Designing a nanobody against a Cds6 C-terminal domain-containing protein

The target is a Cds6 C-terminal domain-containing protein from Burkholderiales, possibly just one domain of it. Its site spans a helical stretch, neighbouring strands and loops.

Target sequence: MLLKLGYRVKPADSGPASQEVESTVKAWASAWAAKDVKAYLALYGKEFDPPGSQSRSAWEQERKLKITSKSKIEVRVDGLAVEVAGDKATAKFRQDYKAGALAVSSRKTLELIKRGDQWHIVKETVGG

Starting nanobody: EVQLVESGGGLVQAGGSLRLSCVASGIFFKYADMAWYRQPPGNERDWVATIGEDSTYYADSVKGRFTVSRDNAKNTLYLQMNSLEPEDTATYYCWDDWKYIWGQGTLVTVSS

In silico complex, binder last:
């Protein structure tokens, strides 16, 4: 936009919805690191498509067992990039996970939908 | 570049045993959570067993009959299957839950 010619291109990536999604991703990582299984699972929507073609209940049971079995979990989210289109969003970031002797760094993509006032995860993939 | 290669499948009579192997290559296998899944003919993949650093978990349908284990020196995950039933007939897949990688699978057929 030329200011003298009377218009300005609006920044696409700084809206309130983007901040809500960012807060949701941070709450997700925090719940995981706190081993708060109820809060962690509540961030996944009923529409969530679990990886590996497993049922939602099987996925939840395995995630609960894996989280509760660790004495300490560390999760960091770095380089979080959020794109929003209406009631849908994509969050891409680097995830650093540590538990016991395991340390894994990976690119993660979360796809989210907004239902009511809350964003929920509906897809989780690895890679970039 | 993680690669998973399953082996040890075959034909076995009901009541028999098989030991499946999954050789993993790539970074961080030593302590990664790894799992076995199986896909019966015409069905979706079902979770069978998961092994972490210090723990193992089993689906109810295989508990007491199957044992998951690992040999970190060989980067190998094992599934010992005892008291096999015809309902255990499936292609068995090794799964890396951190890389979202499947192997090609190994077919187990249990005859009645």
């Amino acid at each position: 936009m030329l200011l003298k010619l009377g218009y300005r291109v609006k920044p696409a990536d700084s809206g309130p919805a983007s901040q809500e999604v960012e807060s949701t991703v941070k709450a997700w990582a925090s719940a995981w690191a706190a081993k708060d299984v109820k809060a962690y699972l509540a961030l996944y929507g009923k529409e969530f498509d679990p990886p590996g073609s497993q049922s939602r209940s099987a996925w939840e049971q395995e995630r609960k067992l894996k989280i509760t079995s660790k004495s300490k979990i560390e999760v960091r989210v770095d380089g979080l990039a959020v794109e929003v289109a209406g009631d849908k969003a994509t969050a891409k970031f680097r995830q650093d996970y540590k538990a016991g002797a395991l340390a894994v760094s990976s690119r993660k993509t979360l796809e989210l939908i907004k239902r009511g006032d809350q964003w929920h995860i509906v897809k989780e993939t690895v890679g970039g | 570049e993680v690669q998973l290669v399953e082996s040890g499948g075959g034909l076995v009579q009901a009541g028999g045993s098989l030991r499946l192997s999954c050789v993993a290559s790539g970074i961080f296998f030593k302590y990664a959570d790894m799992a076995w899944y199986r896909q019966p003919p015409g069905n979706e993949r079902d979770w069978v067993a998961t092994i972490g650093e210090d723990s193992t978990y089993y689906a109810d349908s295989v508990k007491g009959r199957f044992t998951v284990s690992r040999d970190n020196a060989k980067n190998t995950l094992y599934l010992q299957m005892n008291s096999l039933e015809p309902e255990d007939t499936a292609t068995y897949y090794c799964w890396d839950d951190w890389k979202y990688i499947w192997g090609q699978g190994t077919l187990v057929t249990v005859s009645s």

All structures and binding effects described here are computed predictions rather than measurements. Numbering runs sequentially along each chain, not by an antibody scheme. Mutations are always in the binder, and each design is made from and compared with the working design, the best so far.

What does E53L do, replacing a CDR2 glutamate that rests against target A101 and hydrogen-bonds to its backbone? Predicted affinity is lower. Leucine still touches A101 but cannot form the hydrogen bond, and binder Y31 loses its own contact with A101. A polar link to this target loop probably helps.

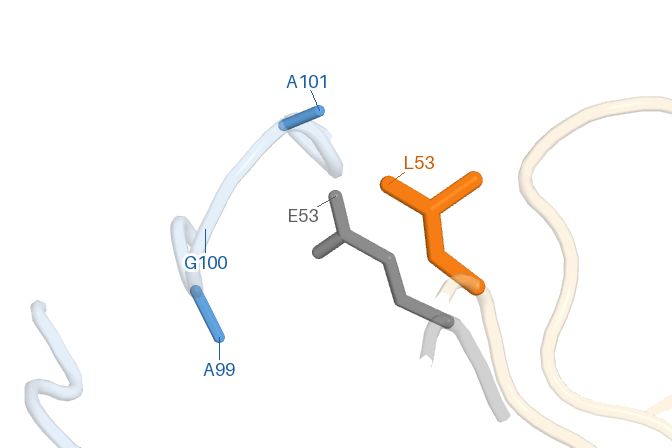
E53L beside target A99, G100 and A101, with the old side chain gray, the new one orange and the target blue. Dashes in these pictures mark polar contacts in a single prediction; the text counts only contacts that most of the models share.

How about A32S/Y57H, where binder A32 only grazes target L102, while Y57 lies against target L65 and S69 and hydrogen-bonds to the latter? This design is expected to be a weaker binder. It has no reliable pose, so contacts cannot explain the loss, though histidine may cover the helix less well.

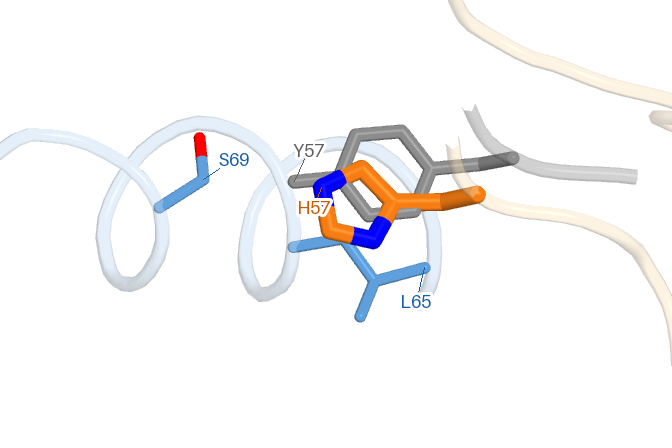
Y57H with target L65 and S69.

Binder Y31 touches target A101 and L102, and binder Y100 touches target P51, T125 and V126, so what follows from Y31F/Y100L? The modelled interaction gets much weaker, and the binder cannot be placed with confidence. The missing hydroxyl at 31, the missing ring at 100 or both could be responsible.

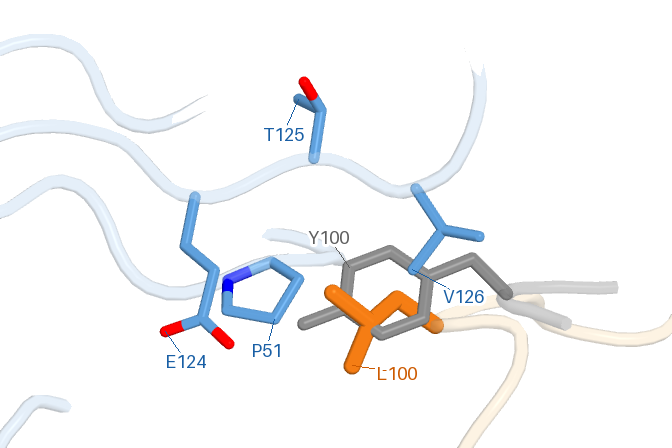
Y100L with target P51, E124, T125 and V126.

What happens with F28A/D33I, when binder F28 has no lasting target contact and D33 forms salt bridges with target K66 and K70? Predicted affinity is far lower, with no dependable pose. Removing a negative charge beside the lysines is the likely cause, although F28A could also disturb CDR1.

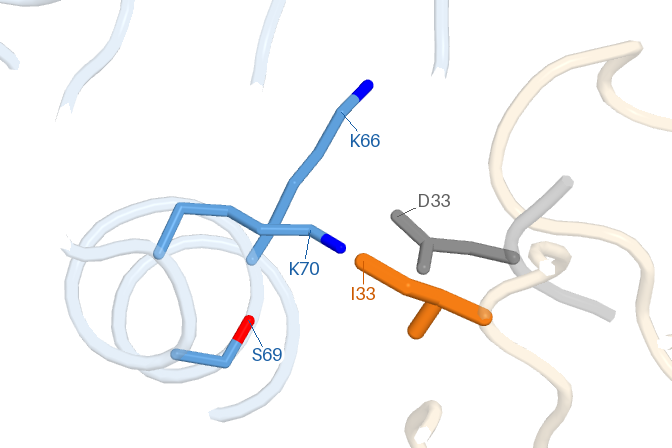
D33I with target K66, S69 and K70.

And F28I/M34L, at CDR1 positions that make no steady contact with the target? Predicted affinity is essentially unchanged, so the starting sequence remains the working design. Neither new side chain engages the target, and a hydrogen bond from binder T50 to target E62 disappears. Both positions seem to tolerate these hydrophobic swaps.

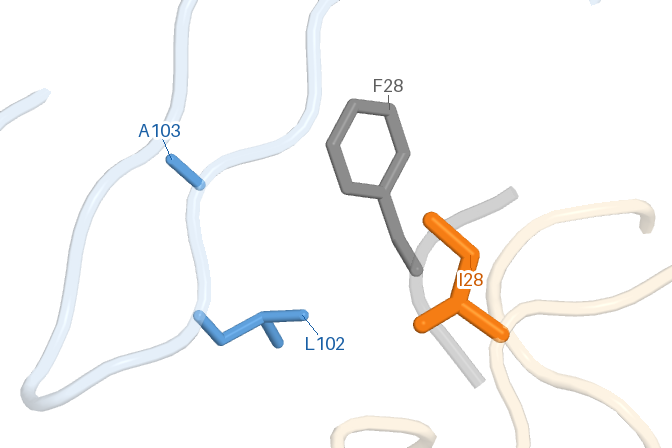
F28I with target L102 and A103.

What comes of Y57F/D97S? Binder Y57 sits on target L65 and S69, while D97 in CDR3 forms salt bridges with target R63 and K66 but lies near the negatively charged E62. The design is predicted to bind more tightly and becomes the working design.

F57 stays on the helix without the hydrogen bond, and S97 hydrogen-bonds to target E62 and K66. Binder framework residues Y37, R45 and W47 gain contacts, although D33 loses its bridge to K66 and T50 its bond to E62. Relieving charge repulsion may outweigh the lost salt bridges, but neither mutation is tested alone.

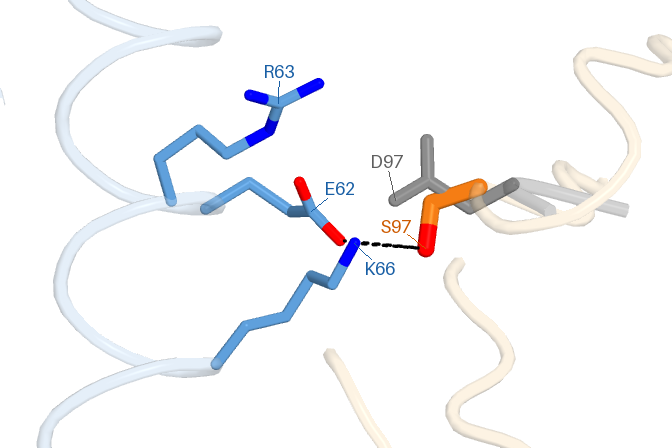
D97S with target E62, R63 and K66.

What is the effect of T50S, at a CDR2 threonine that now just brushes target E62? Predicted affinity is much higher, and the mutation is carried forward. Serine also only brushes E62, while binder S97 gains a backbone hydrogen bond to target K66. These contacts hardly explain so large a gain; perhaps dropping the methyl group lets the surfaces settle together.

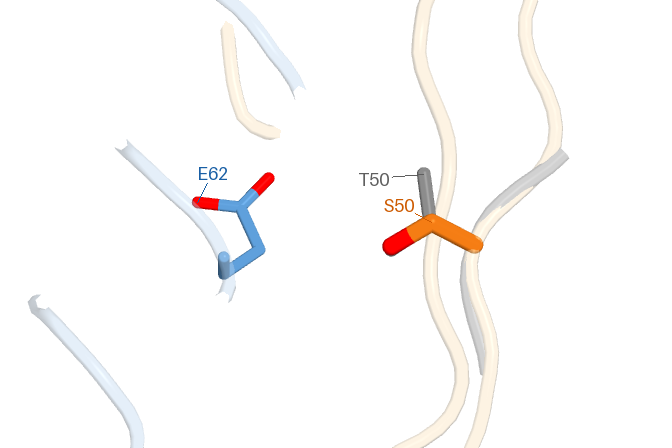
T50S with target E62.

How does S50K fare, replacing that serine at the edge of target E62? The design is expected to be a much weaker binder, and no trustworthy pose emerges. Although lysine could in principle pair with glutamate, there is probably too little room for it against the helix.

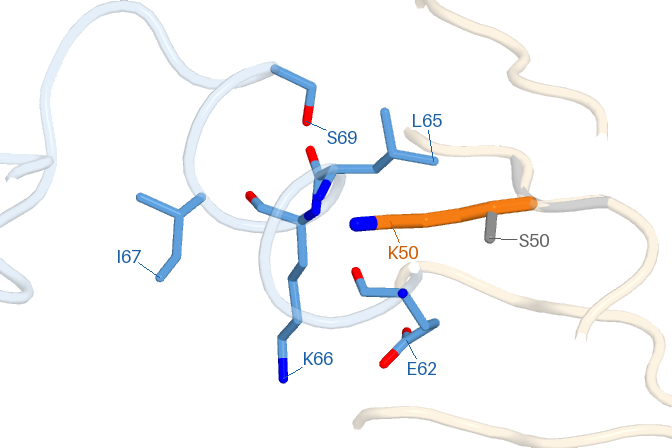
S50K laid onto the earlier design's pose, with target E62, L65, K66, I67 and S69.

What about D33E/S97A, given that binder D33 bridges to target K70, S97 makes a backbone hydrogen bond to target K66, and both lean on K66? The modelled interaction gets far weaker. E33 bridges to both lysines and reaches target L102, but A97 scarcely meets K66, and the framework loses packing against target E62 and G52. The longer acid may shift the fit, or the serine hydroxyl may be missed. An added salt bridge does not guarantee a predicted gain.

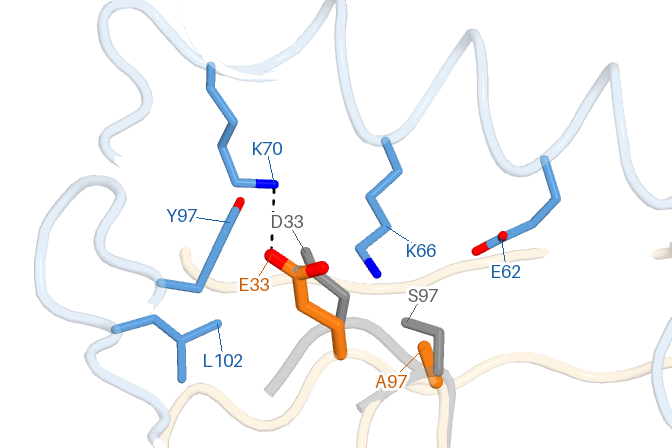
D33E/S97A with target E62, K66, K70, Y97 and L102.

Where does F57P lead, replacing the ring that covers target L65 and S69? This design is predicted to bind much more weakly. Proline keeps only the L65 contact, and binder R45 and W102 lose packing against target G52 and P51, respectively. Proline covers less surface and may also distort the backbone.

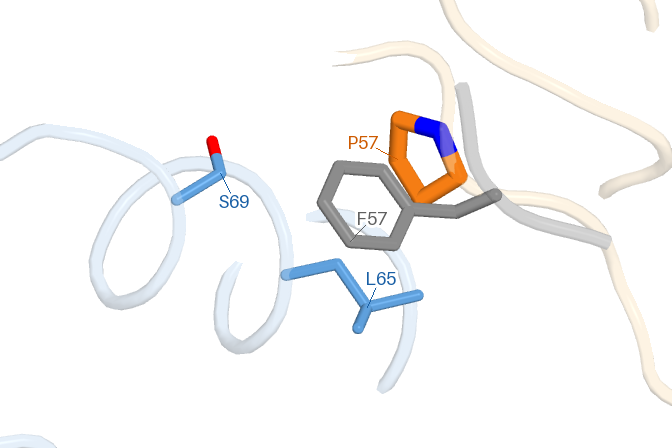
F57P with target L65 and S69.

With binder Y31 against target A101 and L102, and binder W95 against target P51, what does Y31L/W95R bring? Predicted affinity is far lower, and the binder's placement is uncertain. Aromatic rings suit these nonpolar patches, so either loss could matter, as could putting a charge beside the proline.

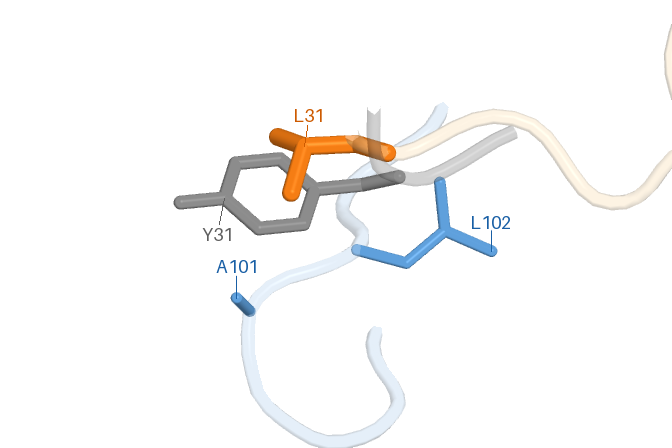
Y31L with target A101 and L102.

How does W98D/Y100F turn out in CDR3? Binder W98 nestles among target W32, K66, Y97, L102 and V104, while Y100 now touches target P51, E124 and V126 and hydrogen-bonds to R63 and E124. The modelled interaction gets stronger, making this the working design.

D98 forms a salt bridge with target K66 and still touches Y97 and V104, while F100 keeps the ring's packing without its hydrogen bonds. Binder D33 regains its bridge to K66, and the backbone bond from S97 moves to target R63. Better charge pairing around K66 may drive the gain, though Y100F could share the credit.

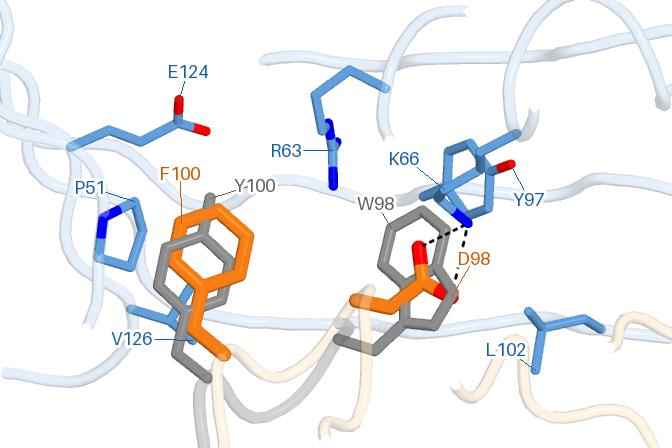
W98D/Y100F with target P51, R63, K66, Y97, L102, E124 and V126.

What results from Y31R/D33N, which replaces the ring on target A101 and L102 and the acid paired with target K66 and K70? The design is expected to be a far weaker binder. It adopts a different pose, in which R31 has no stable partner and N33 only skims target K26. The original pair probably helps hold CDR1 at the site.

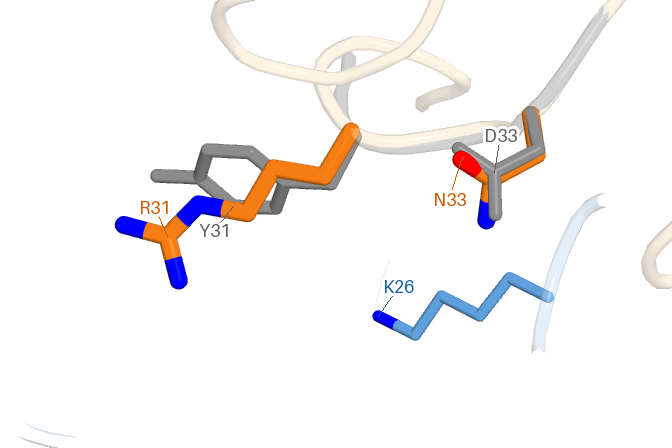
Y31R/D33N with target K26, the old binder laid onto the new pose.

And D33V/S97I, where binder D33 pairs with those same lysines and S97 hydrogen-bonds to target E62 and R63? Predicted affinity is much lower, with no convincing pose. Branched hydrocarbon side chains would likely leave this charged patch short of polar partners.

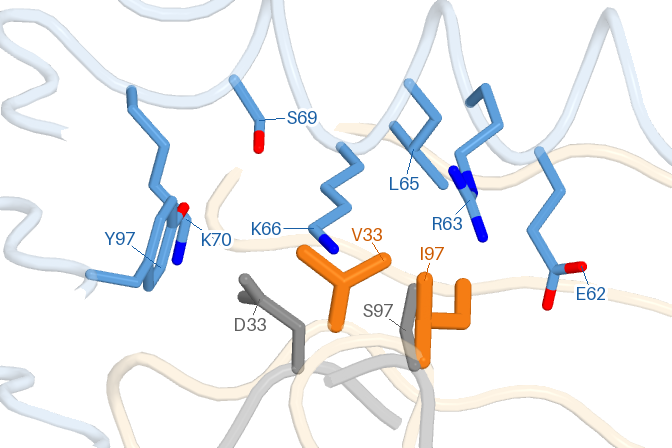
D33V/S97I with target E62, R63, L65, K66, S69, K70 and Y97.

Binder E53 bonds to the backbone of target A101, and F57 lies on target L65 and S69, so what does E53Y/F57M do? The modelled interaction gets much weaker. Y53 finds no steady contact, M57 touches only L65, and binder S97 and D98 lose links to target R63 and Y97, respectively. A looser CDR2 may unsettle CDR3 as well.

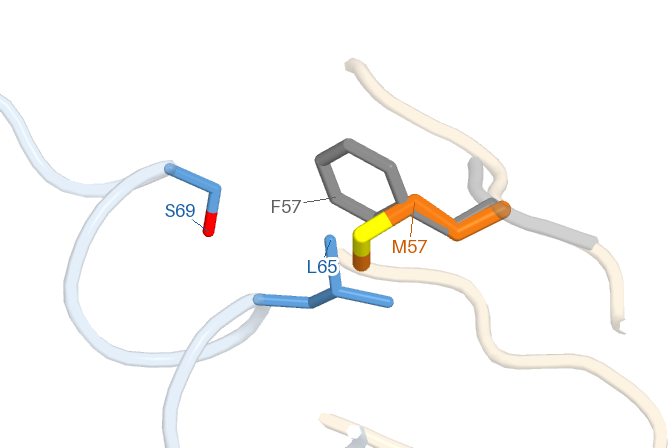
F57M with target L65 and S69.

What of D98F/F100E, when binder D98 pairs with target K66 and F100 rests on target P51, E124 and V126? The design is predicted to bind far more weakly. F98 recovers the contacts tryptophan had, but target K66 loses its bridges to binder positions 98 and 33. E100 bridges to target R63, yet leaves P51 and sits near the acidic E124. Since a ring at 98 works in earlier designs, the acid at 100 is a plausible culprit, though the mutations are not separated.

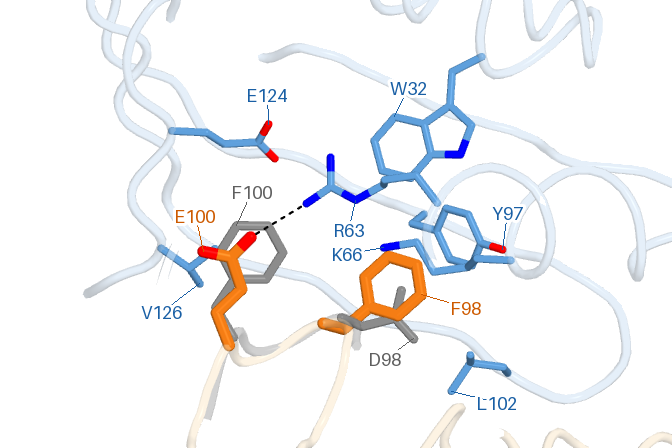
D98F/F100E with target W32, R63, K66, Y97, L102, E124 and V126.

How does E53M/D98V compare, replacing the acids that bond to target A101 and K66? Predicted affinity is far lower, and no pose is well supported. Neither new side chain can make those polar interactions, which probably accounts for the drop.

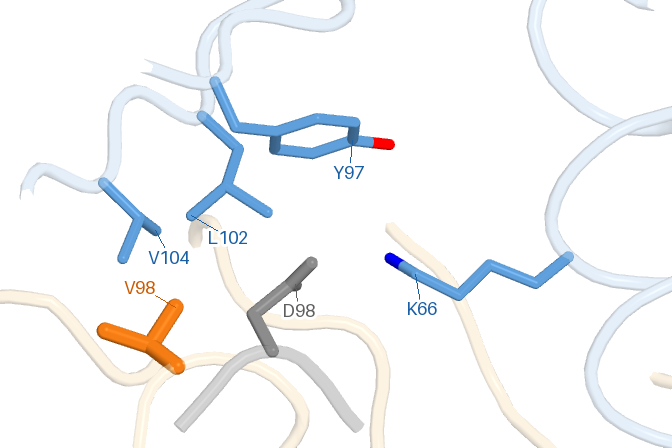
D98V laid onto the earlier design's pose, with target K66, Y97, L102 and V104.

The best design overall carries T50S/Y57F/D97S/W98D/Y100F. Its interface is modelled with confidence, and it is predicted to bind much more tightly than the starting nanobody.

Final sequence: EVQLVESGGGLVQAGGSLRLSCVASGIFFKYADMAWYRQPPGNERDWVASIGEDSTFYADSVKGRFTVSRDNAKNTLYLQMNSLEPEDTATYYCWDSDKFIWGQGTLVTVSS

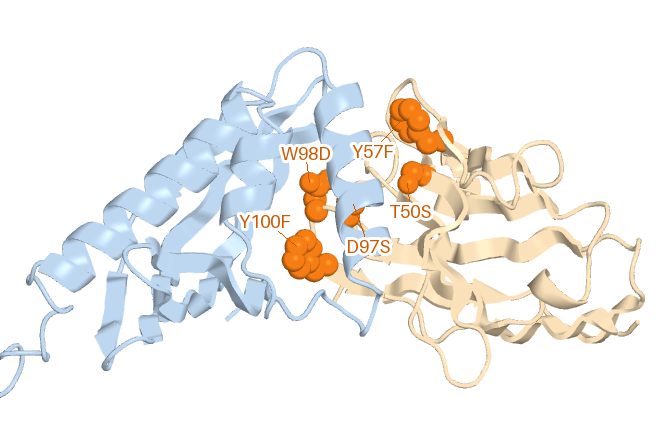
The whole final complex, with the target pale blue, the binder pale orange and side chains that differ from the start as orange spheres.

For this target, the predictions favor carefully placed polar groups around its charged helix. Aspartates at binder 33 and 98 pair with target K66, with D33 also reaching K70, while a neutral serine at binder 97 suits target E62. Changes made alone give the clearest evidence, favoring a small serine at binder 50, glutamate over leucine at 53 for the target A101 backbone, and phenylalanine over proline at 57 for target L65 and S69.

Around this polar centre, the predictions favor more aromatic rings: binder Y31 on target A101 and L102, W95 on target P51, and F100 on target P51, E124 and V126. Binder framework residues Y37, E44, R45, W47 and W102 extend the interface over the target's P51 to S55 loop and the helix, but are untested. The predictions argue against lysine at binder 50 and proline at 57. Less certainly, because those mutations come in pairs, they also argue against replacing Y31, D33 or W95, putting a nonpolar side chain at 97, or placing an acid at 100 beside target E124.